Engineer: The target is a methyltransferase domain-containing protein from Candidatus Azambacteria.

Its sequence is: MAVADFGSGTGDFALIAAKLVGADGQVAAIDVQEPAISSVRSRSRIEGLLNVTPVRANLELPGSSGLADNSQDVVLLTNILFQTRKKKEVVHEAHRVLKPGGMLVFIDWRADAALGPTRGFRLDKQEITDIISQPGFLLQKEIASGAYHFGMTFVKQTKS

The starting design, a 63-residue minibinder, is: MSEEEREEQERIIQNAIPLAEVFGANEKQIERLIRYLRKNFDEEVVKEVLRDARRRRRRRRRR

Computed backbone of the complex, before any changes:
Amino acid sequence: MAVADFGSGTGDFALIAAKLVGADGQVAAIDVQEPAISSVRSRSRIEGLLNVTPVRANLELPGSSGLADNSQDVVLLTNILFQTRKKKEVVHEAHRVLKPGGMLVFIDWRADAALGPTRGFRLDKQEITDIISQPGFLLQKEIASGAYHFGMTFVKQTKS
Amino acid sequence: MSEEEREEQERIIQNAIPLAEVFGANEKQIERLIRYLRKNFDEEVVKEVLRDARRRRRRRRRR
């Protein structure tokens, strides 16, 4: 299983994904910030994880991840879309790298959460669902993400 | 640890559980994840989050 963690930060979810997929899987941890990528590299070494590949890239640019078209089984968009004005571009990069039938996992801050980023950065659920759906993702289900977040899974449409 | 730090750990661990479901993790993979969580996060926070997840599964089984 090939997983790409878009906007990995210091690698909390990338390392979780690496433990879940095991030695036969691969995780690309992608972030624009070099300190974040350096932290992923260090934490992977401490954990003895050989299947985590840190990648410095600006996901707002088409093709920027360096991943091939239709190469990934799963893309994680966790706590990234609230941070960017170029949400459509990030979603399109996720769509490009996912295999047909591949899964997008989206988790971000609830608009009404007691904690989290300033309200102006928080996402409207229907609006973000529409943005994600545009390149050809279909909402699959909602996932329980605790008191402060909401989560959804999407499937990349296969062409009929 | 601070309340903010506890809440941050809760958020990360709370999202690890649905990731395991999405990945279709088998029993061995789940054990590996739990071991990783207990090593890298506060033990009481991990216990509480896992306990709450088990309760939610029992309730969903009824519906």

How does it sit on the target?

Analyst: All structures and binding effects here are inferred by computation, not observed in experiments. The binder uses two helices. Its first lays Leu19, Val22 and Phe23 along a hydrophobic surface that includes the target's Phe13, Leu20, Val74 and Met103. Its second rests Leu33 and Tyr36 against the target helix bearing Ile16 and Lys19, while its Lys39 forms a salt bridge with the target's Glu47.

Engineer: What happens on mutating the binder's phenylalanine 23 to histidine and alanine 25 to methionine?

Analyst: The mutant is predicted to bind far worse. Phe23 sits among the target's Met1, Val3, Ala17, Leu20, Val21 and Val74, while Ala25, in a loop, only grazes that leucine. A polar histidine probably suits this greasy pocket poorly, but the mutant cannot be placed reliably, and either mutation could contribute.

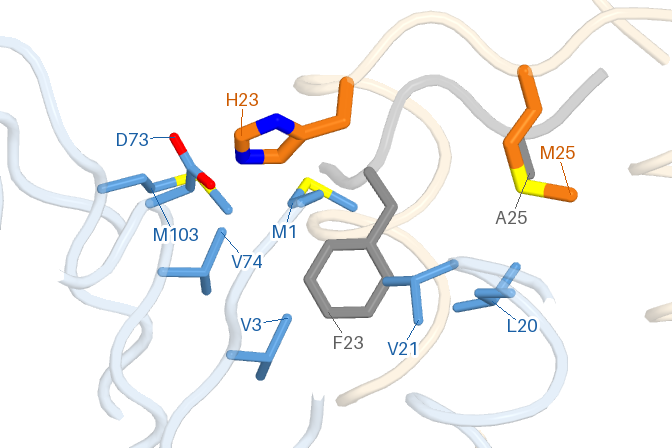
Phenylalanine 23 to histidine and alanine 25 to methionine, with old side chains gray, new ones orange, and target residues including Leu20 and Val74 blue. Only one of the repeated predictions is pictured each time, with dashes for its possible hydrogen bonds; the text follows the consensus of the predictions, so the two can differ.

Engineer: How about glutamine 14 to asparagine with tyrosine 36 to isoleucine?

Analyst: Predicted affinity decreases sharply. Gln14 lies against the target's Gly146, and Tyr36 spans the target's Leu15, Ile16, Lys19 and Glu47. Isoleucine may be unable to replace that broad ring, though there is no dependable model of the new contacts.

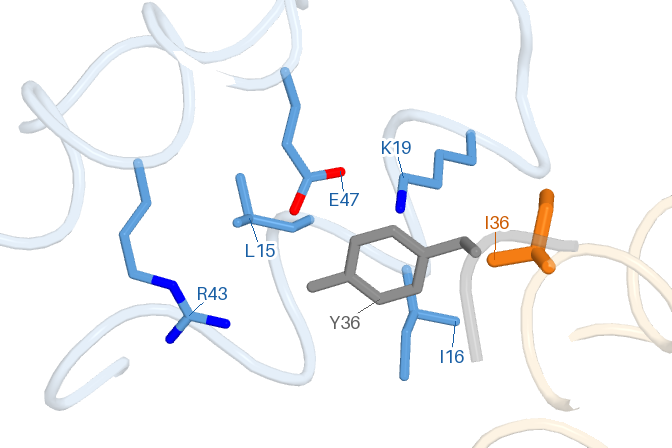
Tyrosine 36 to isoleucine, beside the target's Leu15, Ile16, Lys19 and Glu47.

Engineer: And arginine 11 to phenylalanine?

Analyst: That is predicted to strengthen binding, giving the best design so far. In the first helix, arginine lies against the target's Trp109, Tyr148 and His149. Phenylalanine keeps the histidine contact and trades the others for the target's Phe13, Asn79 and Ile107, a partly hydrophobic site that plausibly prefers a ring to a charge. The binder's Asn15 also gains a hydrogen bond to the backbone of target Ser145.

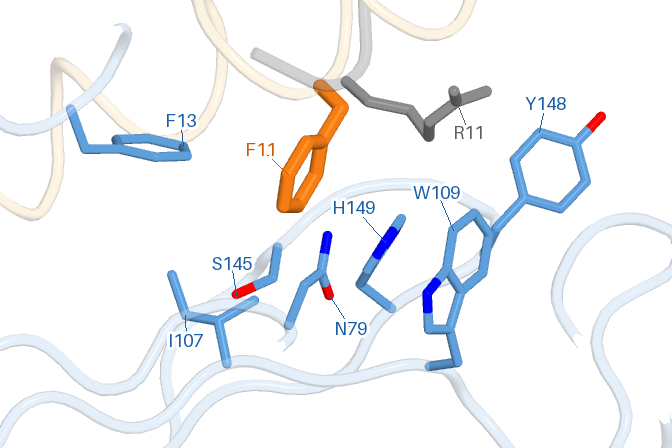
Arginine 11 to phenylalanine, among the target's Phe13, Ile107, Trp109 and His149.

Engineer: With Phe11 kept, what about phenylalanine 23 to leucine and lysine 39 to proline?

Analyst: This mutant comes out behind in the prediction. Leucine keeps most of the pocket contacts but no longer reaches the target's Val3. Proline gives up the salt bridge to target Glu47 and may disturb the second helix, since it lacks a backbone hydrogen-bond donor. The pairing leaves the cause open.

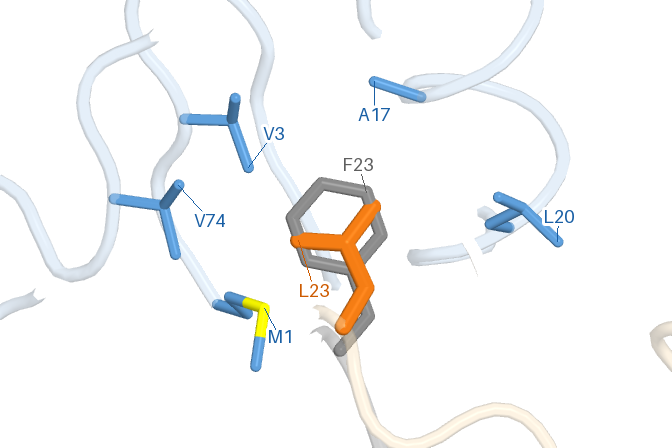
Phenylalanine 23 to leucine, with the target's Met1, Val3, Ala17, Leu20 and Val74.

Engineer: What do alanine 16 to aspartate and leucine 33 to isoleucine do?

Analyst: The modelled interaction gets much weaker. Both positions still touch the target's Ile16, and residue 33 still meets target Leu20, although some hydrophobic contacts elsewhere disappear. Pressing a charge against a nonpolar side chain is a likely cost, but isoleucine's different branching could matter too.

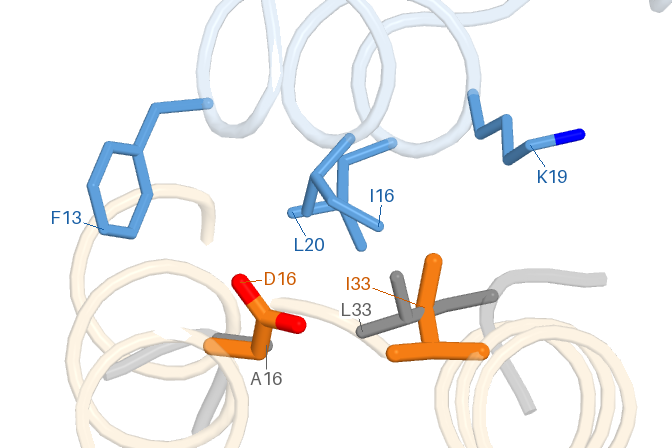
Alanine 16 to aspartate and leucine 33 to isoleucine, near the target's Ile16 and Leu20.

Engineer: And leucine 33 to aspartate with phenylalanine 41 to leucine?

Analyst: The pair is predicted to weaken binding greatly. Residue 33 leaves the target's Ile16 and Leu20 for its Lys19, the binder shifts, and its Asn15 loses hold of target Ser145. Loop position 41 has no consistent contact in either form, so lost hydrophobic packing at 33 seems the likelier cause.

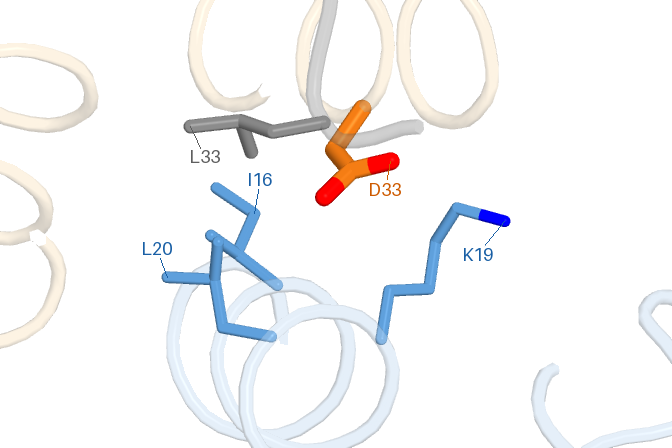
Leucine 33 to aspartate, beside the target's Ile16, Lys19 and Leu20.

Engineer: What about isoleucine 12 to leucine and valine 22 to isoleucine?

Analyst: Predicted affinity is about the same, and neither is kept. Residue 12 still rests on the target's Asp12 and Phe13. Residue 22 keeps the target's Met103 and Val105 but loses its Val74. Both swaps preserve hydrophobic character, which fits the outcome.

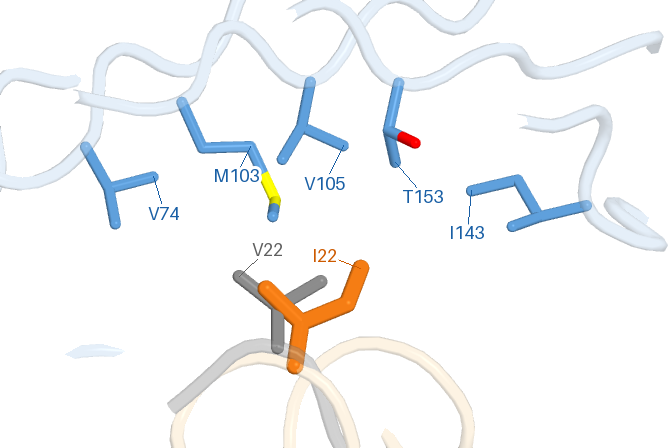
Valine 22 to isoleucine, facing the target's Val74, Met103 and Val105.

Engineer: Suppose valine 22 to isoleucine comes with phenylalanine 23 to leucine?

Analyst: That comes out ahead in the prediction and becomes the best design so far. Ile22 again covers the target's Met103 and Val105, while Leu23 exchanges the target's Val3 for its Val21. The binder's Leu19 moves from the target's Phe13 and Val105 to its Leu20 and Leu76. A larger residue beside a smaller one may fit this surface more closely. Neither mutation brings a gain in its earlier pairing, and neither can take sole credit.

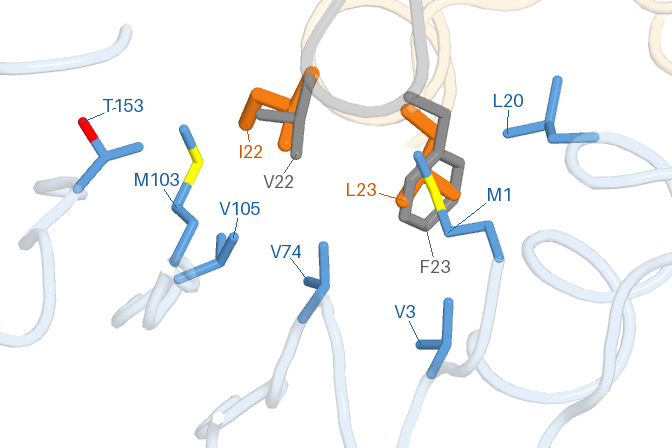
Valine 22 to isoleucine and phenylalanine 23 to leucine, with the target's Leu20, Val74, Met103 and Val105.

Engineer: Building on that, how do glutamine 29 to valine and lysine 39 to tyrosine fare?

Analyst: The mutant is predicted to bind worse. Valine still touches the target's Leu20 but cannot make glutamine's hydrogen bond to its backbone. Tyrosine drops the salt bridge with target Glu47 and finds no lasting partner. Either polar loss on the second helix could be responsible.

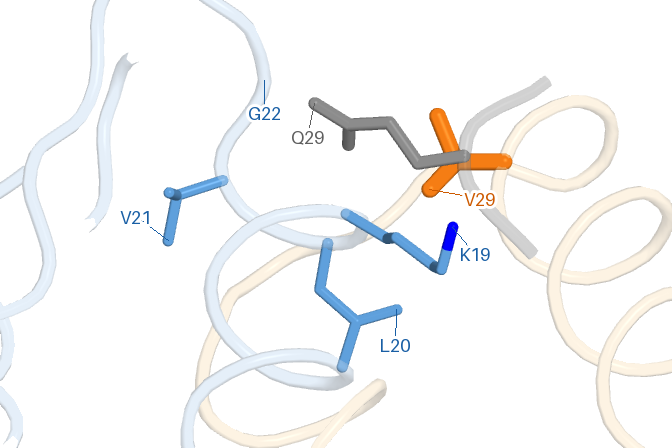
Glutamine 29 to valine, near the target's Lys19, Leu20, Val21 and Gly22.

Engineer: And glutamine 29 to arginine?

Analyst: It comes out level in the prediction, so glutamine stays. Arginine extends past the target's Leu20 to its Val21 and Gly22, and the backbone hydrogen bond moves from that leucine to the valine. This looks like an even exchange.

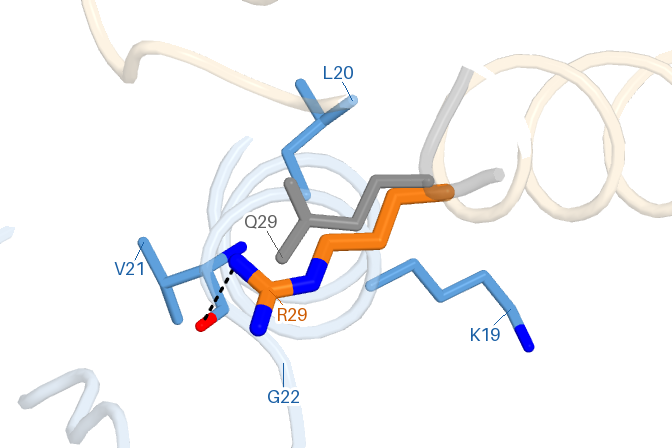
Glutamine 29 to arginine, beside the target's Leu20, Val21 and Gly22.

Engineer: What about glutamine 14 to valine with tyrosine 36 to phenylalanine?

Analyst: The modelled interaction hardly changes, and the pair is set aside. Valine rests on the target's Ser145, which glutamine only brushes. Phenylalanine keeps tyrosine's contacts with the target's Leu15, Ile16, Lys19 and Glu47, suggesting that the hydroxyl is dispensable.

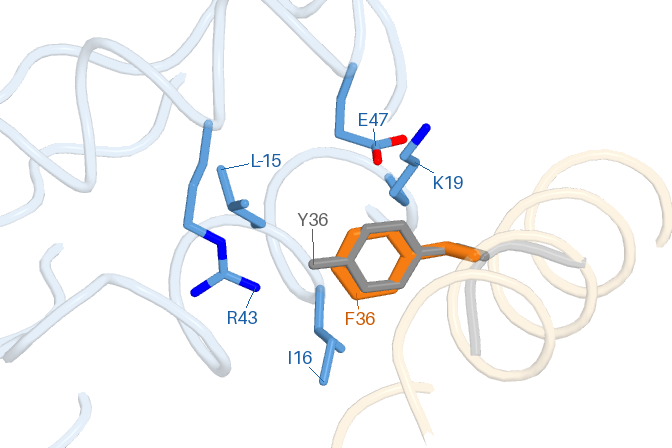
Tyrosine 36 to phenylalanine, with the target's Leu15, Ile16, Lys19 and Glu47.

Engineer: And leucine 37 to valine with lysine 39 to threonine?

Analyst: Predicted affinity decreases. The shorter side chains lose, respectively, a glancing contact with the target's Ile16 and the salt bridge to its Glu47. The binder's Ala16 and Tyr36 also come away from that isoleucine. Both new residues branch close to the backbone, which helices tend to disfavor, so several causes are possible.

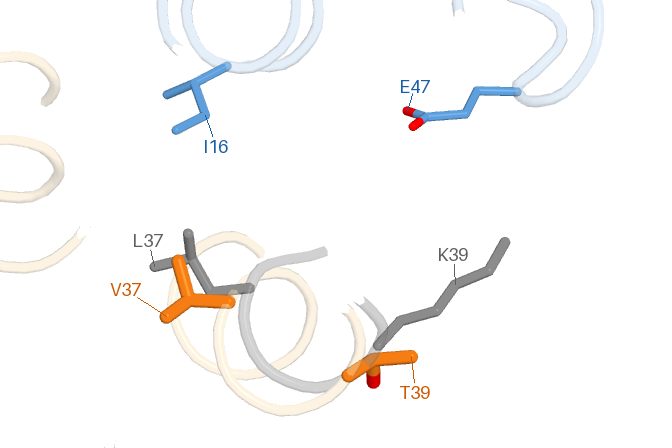
Leucine 37 to valine and lysine 39 to threonine, near the target's Ile16 and Glu47.

Engineer: What does leucine 33 to tyrosine do?

Analyst: It comes out far behind in the prediction. Tyrosine touches the target's Ile16 and Leu20 just as leucine does, so the contacts don't explain the drop. Perhaps the space is too tight for a large ring with a polar tip.

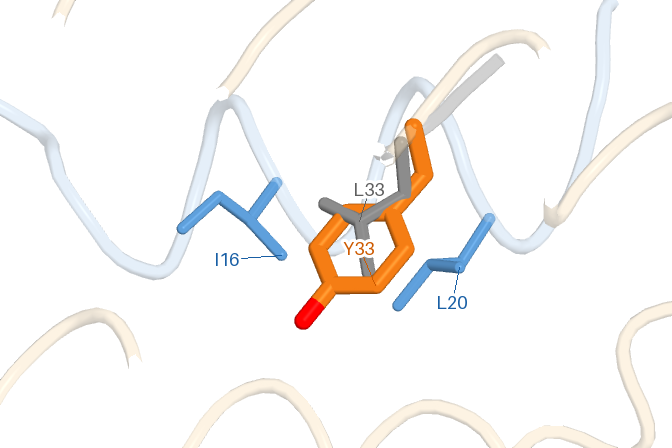
Leucine 33 to tyrosine, against the target's Ile16 and Leu20.

Engineer: How about proline 18 to asparagine together with glutamine 29 to arginine?

Analyst: The modelled interaction gets stronger, making this the best design so far. Proline only skims the target's Ala144, whereas asparagine hydrogen-bonds to its backbone, as the binder's Gln14 now does too. Removing proline may also steady the first helix. Arg29 again bonds to the backbone of target Val21. Since arginine alone makes little difference, Asn18 probably drives the gain, alone or in combination. The improvement comes even though the binder's Lys39 loses its salt bridge.

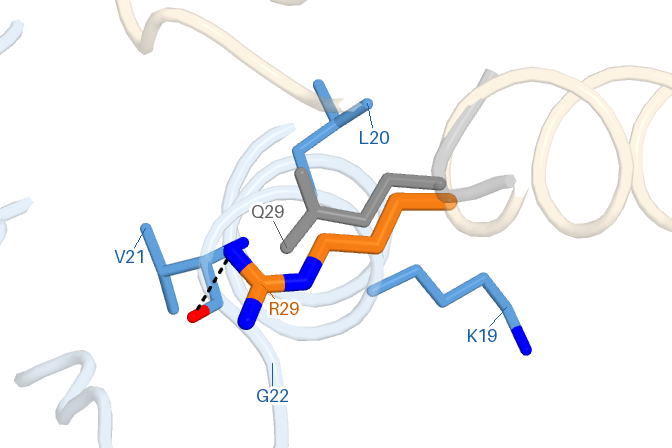
Glutamine 29 to arginine, with the target's Lys19, Leu20, Val21 and Gly22.

Engineer: With both carried forward, what about glutamate 8 to arginine and glutamate 21 to aspartate?

Analyst: Predicted binding is essentially unchanged, so neither is adopted. Arginine turns a like-charge pairing with the target's Asp12 into a salt bridge, and residue 21 goes from no regular contact to grazing target Lys141. Water may screen these charges enough that the new bridge is worth little.

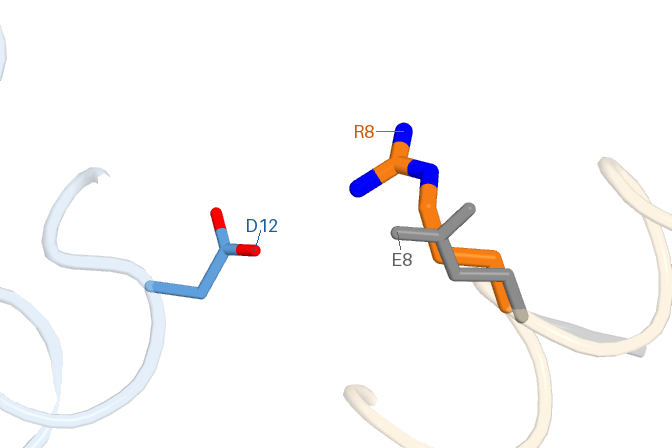
Glutamate 8 to arginine, beside the target's Asp12.

Engineer: And leucine 23 to glutamine?

Analyst: Predicted affinity decreases steeply. Glutamine keeps the target's Met1 and Leu20 but loses its Ala17 and Val74, and the binder's Gln14 loses its hydrogen bond. The two side chains are similar in size, so the likely cost is an amide in a hydrophobic pocket.

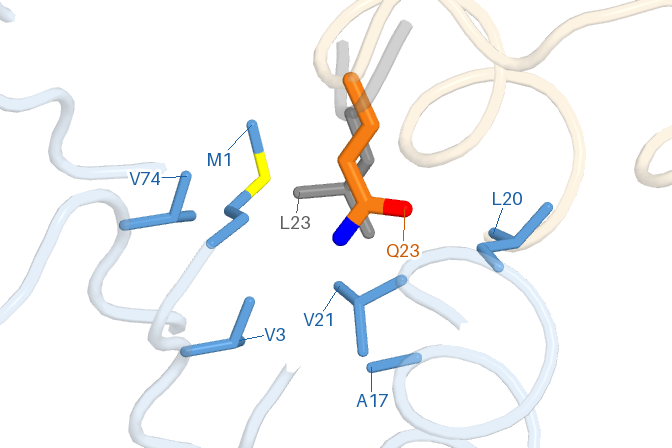
Leucine 23 to glutamine, among the target's Met1, Ala17, Leu20 and Val74.

Engineer: What happens with glutamine 14 to leucine?

Analyst: The mutant is predicted to bind about equally well and is not kept. Leucine still lies on the target's Ser145 but gives up the hydrogen bond to its Ala144, so that bond appears inessential.

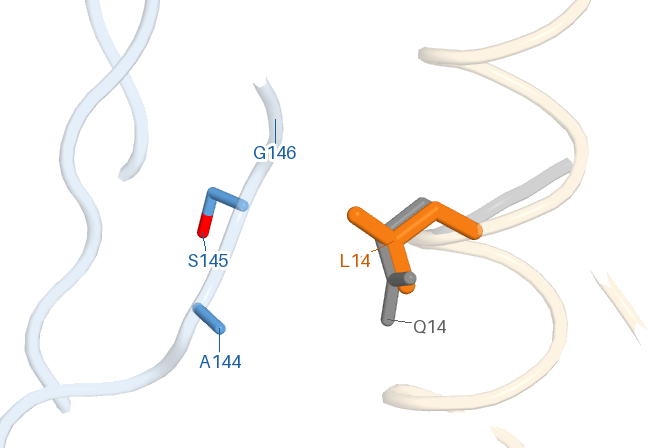
Glutamine 14 to leucine, by the target's Ala144, Ser145 and Gly146.

Engineer: And leucine 33 to valine with tyrosine 36 to phenylalanine?

Analyst: The prediction is roughly a tie, leaving the design as it is. Valine holds the target's Ile16 and Leu20 and adds its Lys19. Phenylalanine loses a hydrogen bond to the target's Arg43, keeps its Lys19 and Glu47, and picks up its Ile16. Hydrophobic cover of this helix seems preserved.

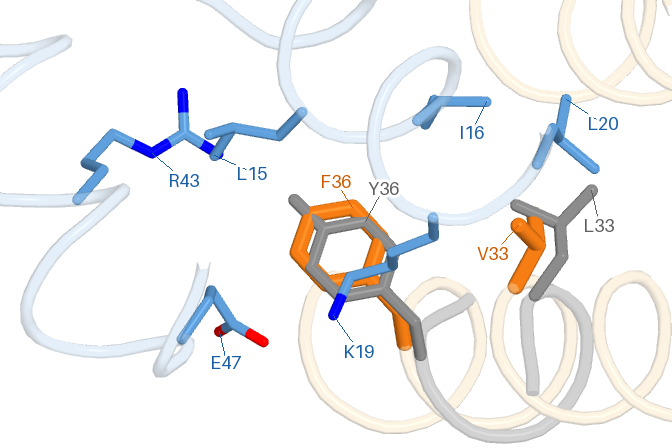
Leucine 33 to valine and tyrosine 36 to phenylalanine, with the target's Ile16, Lys19, Leu20 and Arg43.

Engineer: What about glutamate 7 to aspartate?

Analyst: Predicted affinity holds about steady, so glutamate remains. Both acids touch the target's Leu115 and Tyr148. Aspartate adds a hydrogen bond to that tyrosine, while the binder's Phe11 loses contact with target Asn79, and the effects may cancel.

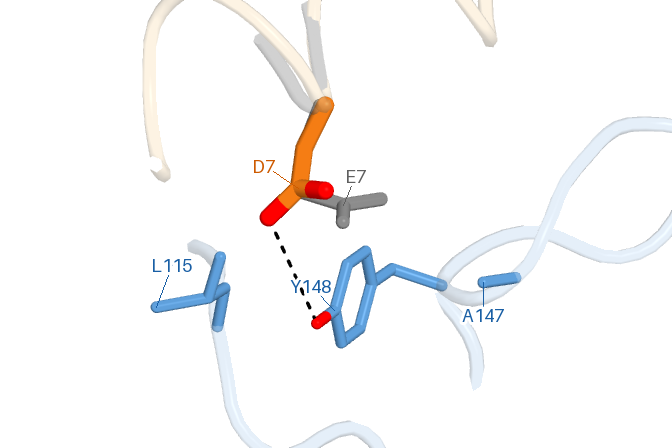
Glutamate 7 to aspartate, near the target's Leu115, Ala147 and Tyr148.

Engineer: Which design is best overall?

Analyst: The one combining arginine 11 to phenylalanine, proline 18 to asparagine, valine 22 to isoleucine, phenylalanine 23 to leucine and glutamine 29 to arginine. It is predicted to bind far better than the start, with a confidently modelled interface.

Its sequence is: MSEEEREEQEFIIQNAINLAEILGANEKRIERLIRYLRKNFDEEVVKEVLRDARRRRRRRRRR

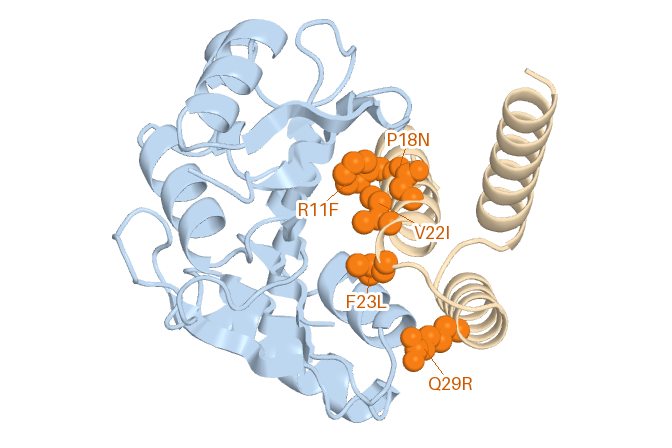
The whole final complex, with the target pale blue, the binder pale orange, and side chains that differ from the start as orange spheres.

Engineer: So what does this target want from a binder?

Analyst: The predictions favor a closely fitted hydrophobic face. On the binder's first helix, that means phenylalanine at 11 against the target's Phe13 and Ile107, and isoleucine at 22 paired with leucine at 23 over the target's Met103, Val105, Leu20 and Val74. On the second, they favor leucine at 33, with valine tolerated alongside Phe36, and apparently an aromatic ring at 36.

Around that face, they favor hydrogen bonds to the target's backbone, from asparagine at 18 and from arginine or glutamine at 29. Binder positions 7, 8 and 14 show some latitude, and an added polar contact need not raise predicted affinity.

They disfavor a polar side chain at 23 and tyrosine at 33, and probably aspartate at 16 or 33. Lysine at 39 is sensible to keep, since every mutant replacing it falls behind in the prediction, though each carries a second mutation and the best design does without its salt bridge.